Q: The target is an MD-2-related lipid-recognition domain-containing protein from Stomoxys calcitrans, possibly just one domain of it.

Target sequence: MFQKVLLILMIFCQNIINIESAKRPFDLILHSVEVKNVTDLFQDWDCCLRKLAKNRYAISVMITLSRQLAKNAEIEILIHISQPNTSKILKFLEVKLNICDALINLKAAVLIKELFKELMGVSNLPYNCPIKGNVMYNVTDFIVVEKFFPTYTPSLHFNYTLKFYNDRKLIGIYILKGSTVIRN

The starting design is a 67-residue minibinder: SKKEREEAVEEVIRLARELAEKTGDSEIVKMFEYQVENIVEKNDDEDDIIDLLQIIITMLKRALAAQ

How does it sit on the target?

A: Every structure and outcome here is computed rather than measured, so real binding may differ. The binder mainly uses its second and third helices. Helix 2 lies against the target's N-terminal helix and, with the following loop, hydrogen-bonds to the backbone of the target strand at K91, F92 and E94. Helix 3 covers the target's I81, L90 and F92, forms salt bridges to its K88, and reaches its loop from P150 to P154.

Q: Take that design as the reference, to be replaced whenever a mutant does better. The binder's N43, in the loop after helix 2, rests against target K91 and hydrogen-bonds to its backbone. Is N43E worth making?

A: Probably not; binding is predicted to fall sharply. Glutamate keeps both interactions with K91, and binder Y34 picks up target K4, so the contacts don't explain the loss. Asparagine can adopt backbone angles that most residues find awkward, and this loop may depend on that.

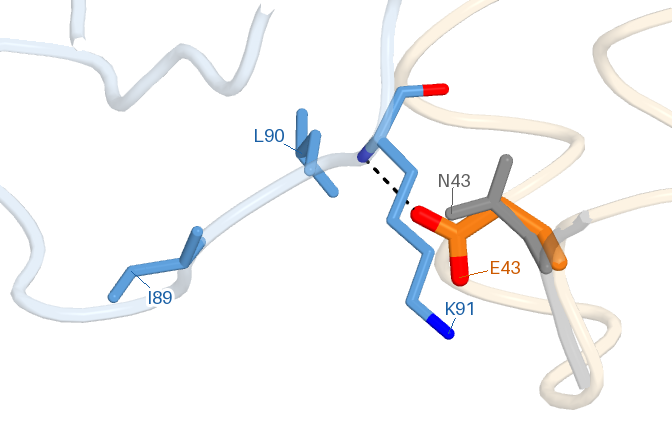
N43E beside target I89, L90 and K91, with the old side chain in grey, the new one in orange and target residues in blue. Only one of the repeated predictions is pictured each time, with dashes for its possible hydrogen bonds; the text follows the consensus of the predictions, so the two can differ.

Q: In helix 2, binder N38 hydrogen-bonds to the backbone of target E94. Characterise the effect of N38D on binding.

A: Strongly unfavourable, according to the prediction. Aspartate loses that bond and only grazes target F92, L93 and E94, although binder K42 now bonds to the E94 backbone. Asparagine's amide can both donate and accept hydrogen bonds, whereas aspartate only accepts and brings a negative charge near E94. Either difference could matter.

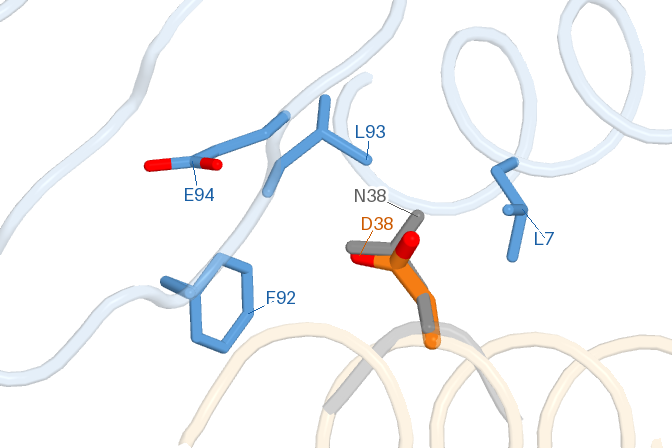
N38D with target L7, F92, L93 and E94.

Q: Binder K30, also in helix 2, has no lasting contact with the target. Is K30Q an upgrade?

A: No, more of a sidegrade in predicted binding. Glutamine just brushes target K4. The position appears too peripheral for the lost positive charge to count, and K30 stays.

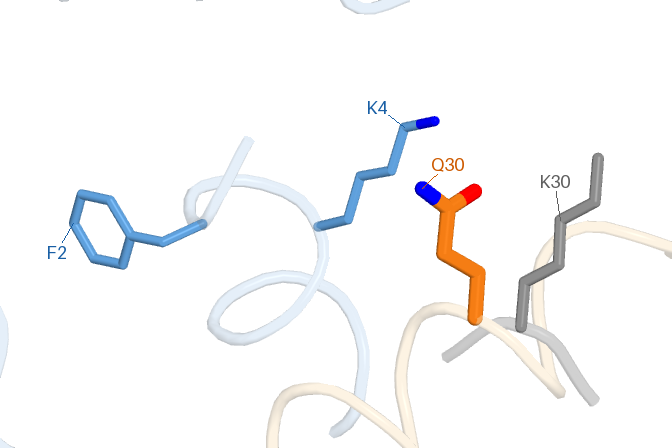
K30Q near target F2 and K4.

Q: In helix 3, binder D51 forms a salt bridge with target K88 and lies against L90. Predict the outcome of D51P on complex formation.

A: Complex formation is predicted to be heavily disfavoured. The salt bridge goes and proline hardly reaches L90, while binder Y34 gains target K4. Losing the charge pair is a likely cause. Proline also lacks the backbone NH that a helix needs, so it may distort helix 3.

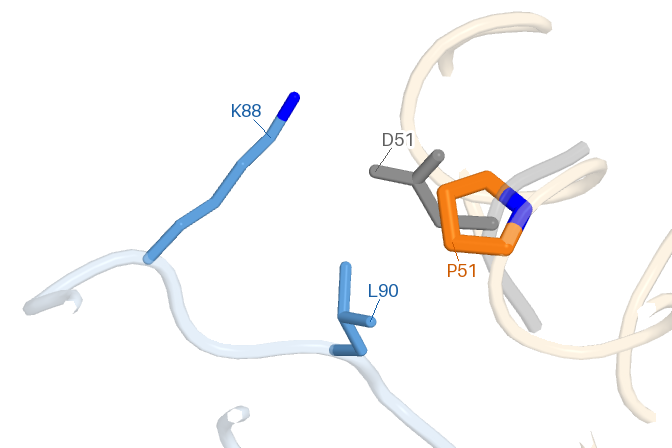
D51P with target K88 and L90.

Q: Near the end of helix 3, binder A63 sits against target Y152. How would you characterise the impact of A63E on the bound state?

A: The bound state is predicted to be stabilised. Glutamate still lies against Y152, and its longer side chain may cover more of the ring while leaving the charge in water. Binder Y34 also gains target K4, but that contact appeared in poorer mutants too, so it is a weak explanation. A63E is carried forward as the new reference.

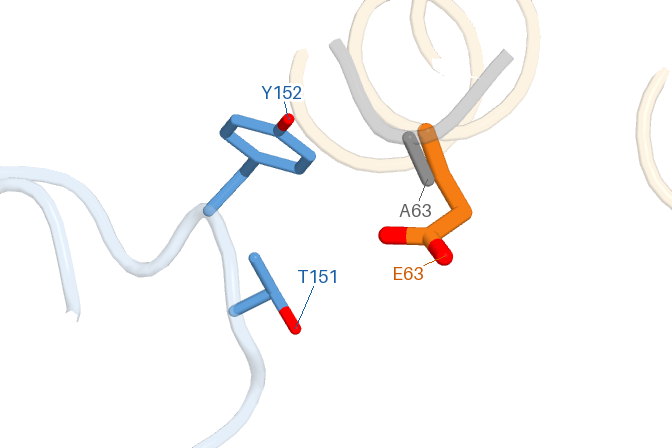
A63E beside target T151 and Y152.

Q: Binder Q35, in helix 2, lies on target F92 and hydrogen-bonds to its backbone. I need a binder at least as good as the reference. Does Q35Y clear that bar?

A: No, its predicted binding falls short. Tyrosine keeps the packing on F92 and adds target I11, but the backbone hydrogen bond disappears. The extra hydrophobic contact apparently cannot make up for a well-placed amide at the strand's edge.

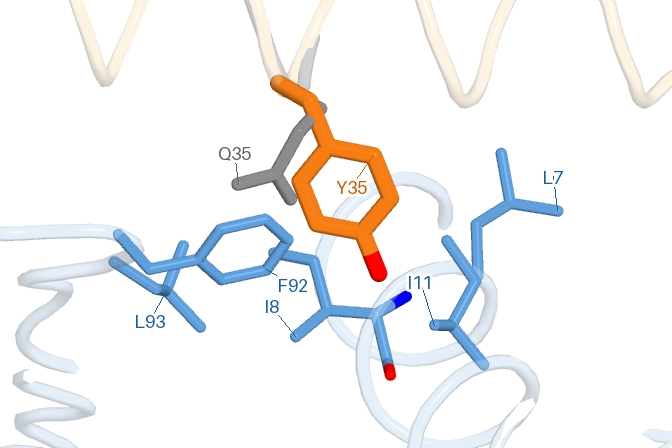
Q35Y among target L7, I8, I11, F92 and L93.

Q: At the end of helix 2, binder K42 rests against target E94. I'm thinking about K42D. Worth it?

A: Probably not; a large drop in binding is predicted. Aspartate hydrogen-bonds to the E94 backbone but sets its negative charge close to that glutamate's. Binder N38 loses its own bond to E94 and its contact with target L93. Meanwhile binder K30, Q35 and N38 gain target L7, I11 and I8, respectively. Repulsion probably unsettles the pairing with the strand.

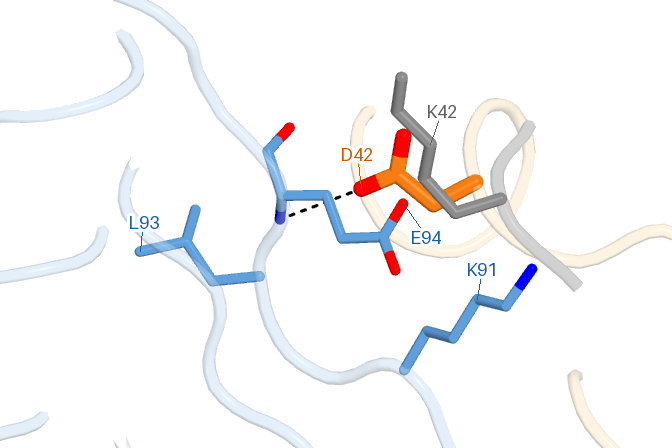
K42D with target K91, L93 and E94.

Q: Binder R62, in helix 3, leans on target Y152. Characterise the effect of R62K on binding.

A: Favourable: binding is predicted to improve. Lysine keeps the positive charge and leans on the same tyrosine, so the contacts offer no clear reason. Its slimmer tip may fit more easily beside the ring. The reference now carries both R62K and A63E.

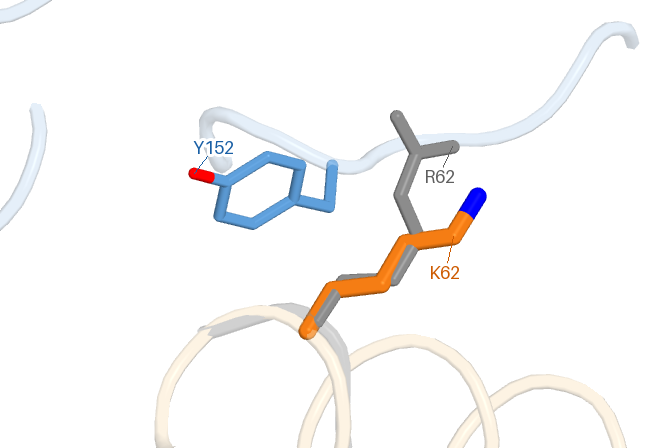
R62K beside target Y152.

Q: Back to binder D51, with its salt bridge to target K88 and its contact with L90. Is D51Y an upgrade?

A: No, a major downgrade in predicted binding. Tyrosine lies against target Q83 and L90 but cannot form the salt bridge, and the binder shifts. Binder I55, M59 and E63 lose target Q83, P154 and Y152, respectively. New salt bridges, from binder K42 to target E94 and binder D45 to target K88, do not compensate, nor does binder T58 meeting Y152. As with proline, the missing acid may be to blame, here compounded by bulk.

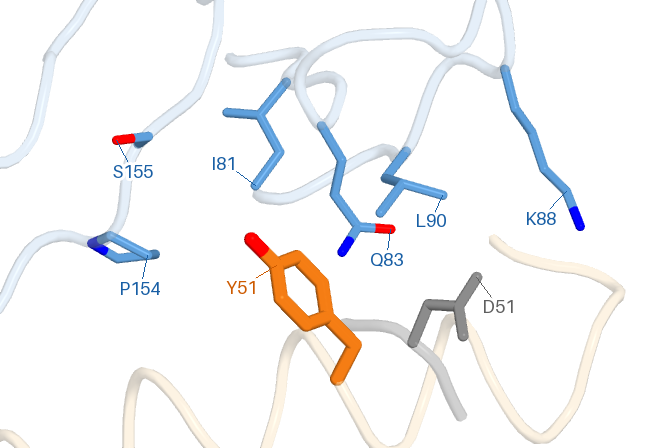
D51Y among target I81, Q83, K88, L90, P154 and S155.

Q: Binder N43 still touches target K91 and bonds to its backbone. Predict the outcome of N43F on complex formation.

A: It is predicted to be strongly disfavoured. The mutant has no reliable placement on the target, so its contacts cannot be read. Phenylalanine's side chain cannot hydrogen-bond, but glutamate kept the bond and also fared badly. Together they suggest that asparagine's compact shape or backbone preferences matter in this loop.

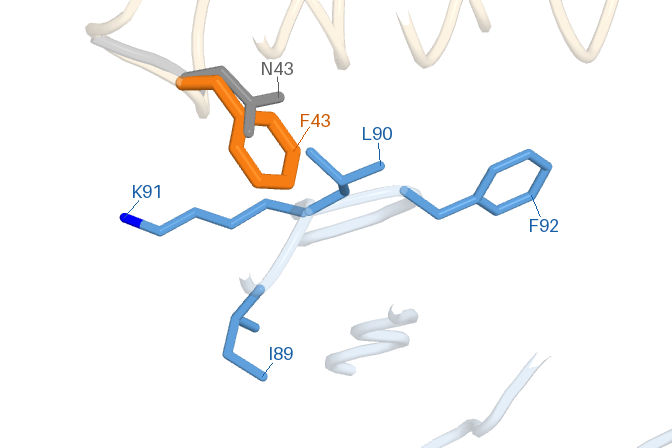
N43F, laid onto the reference's pose, with target I89, L90, K91 and F92.

Q: Binder L52, in helix 3, nestles against target I81, L90 and F92. How would you characterise the impact of L52E on the bound state?

A: The bound state is predicted to be severely destabilised, and no convincing arrangement of the complex emerges. Those target residues form a hydrophobic patch, where burying a carboxylate would strip away its water without supplying a partner. That is the likely cost.

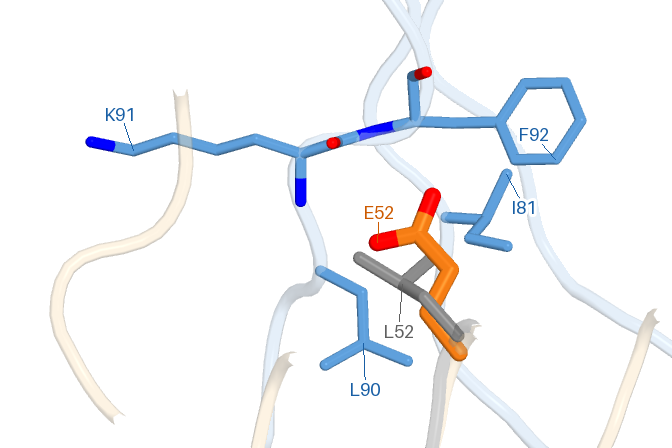
L52E with target I81, L90, K91 and F92.

Q: Binder D25, in the loop before helix 2, makes no consistent target contact. Does D25N at least equal the reference?

A: Yes, it roughly matches it in predicted binding. Asparagine only skims target L111, so the charge here seems to matter little. The reference keeps D25.

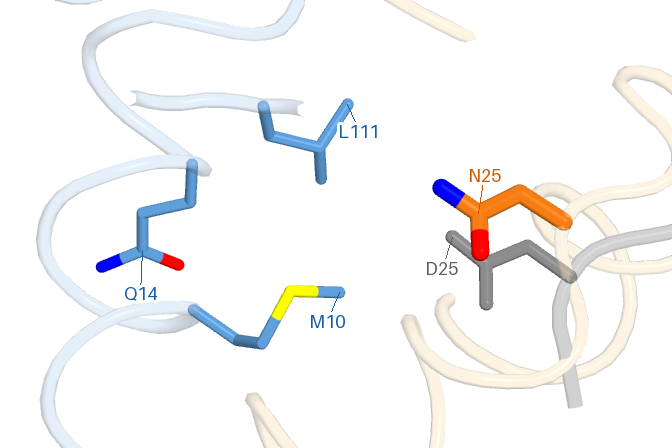
D25N near target M10, Q14 and L111.

Q: In the reference, binder N38 touches target L93 and hydrogen-bonds to the backbone of E94. Is N38L worth making?

A: Probably not; binding is predicted to fall. Leucine packs against target I8 and V95 instead, the hydrogen bond is gone, and binder I56 loses target F92. Both replacements at this position give up the same bond, which suggests that the amide matters more than added hydrophobic surface.

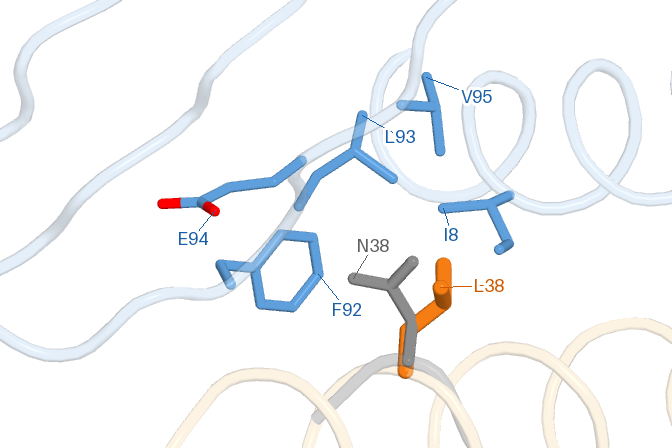
N38L among target I8, F92, L93, E94 and V95.

Q: Binder D51 still pairs with target K88 and rests on L90. Characterise the effect of D51E on binding.

A: Neutral: predicted binding is essentially unaltered. Glutamate preserves both interactions and adds a hydrogen bond to target Q83, with no evident benefit. Set beside proline and tyrosine, this suggests that the position needs an acid able to reach K88, and either length serves. D51 stays.

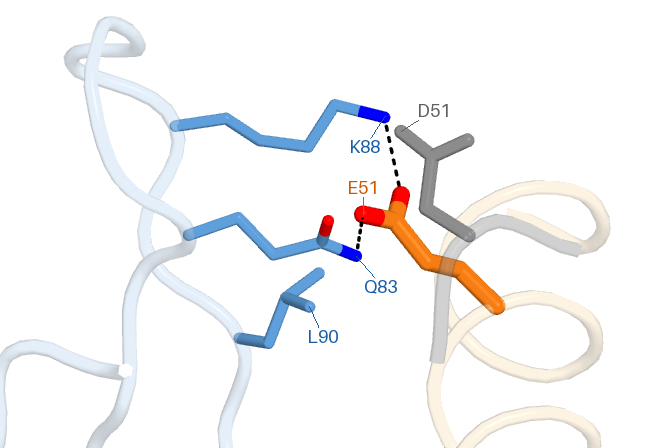
D51E with target Q83, K88 and L90.

Q: Binder D25 has no regular partner on the target. Is D25E an upgrade?

A: No, it is predicted to be a sidegrade. Glutamate finds no lasting contact either. Like asparagine, it probably changes little because the position lies outside the main interface, and it is not carried forward.

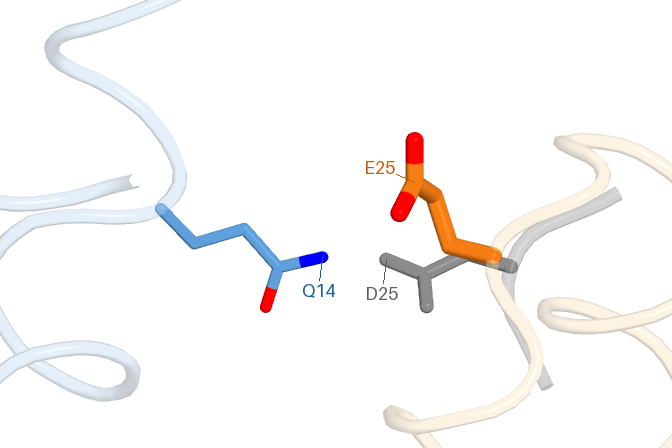
D25E near target Q14.

Q: Which design comes out best overall?

A: The starting design with R62K and A63E. Its predicted binding is far better than at the start, and its interface is modelled with confidence.

Final sequence: SKKEREEAVEEVIRLARELAEKTGDSEIVKMFEYQVENIVEKNDDEDDIIDLLQIIITMLKKELAAQ

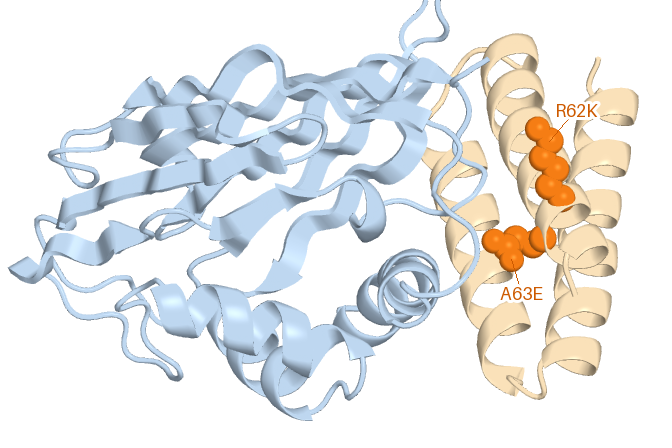
The whole final complex, with the target pale blue, the binder pale orange and the changed side chains, R62K and A63E, as orange spheres.

Q: So what does this target want from a binder?

A: The predictions favour polar side chains along the target strand from K91 to E94. Binder Q35, N38 and N43 hydrogen-bond to its backbone, and every replacement tried for those amides does worse. Beside target E94, they prefer lysine to an acid at binder position 42.

On helix 3, they favour an acid at position 51 facing target K88, and hydrophobic L52 on the patch of target I81, L90 and F92. Binder I55, I56 and M59 extend that packing, while M31 and Y34 meet the target's N-terminal helix, though none of these was varied. Against target Y152, lysine at 62 and glutamate at 63 give the only predicted gains. Binder positions 25 and 30 tolerate the polar replacements tried.

The predictions argue against placing an acid near target E94 or in the hydrophobic patch, putting proline or a bulky ring at binder position 51, and trading hydrogen bonds to the target's backbone for hydrophobic bulk.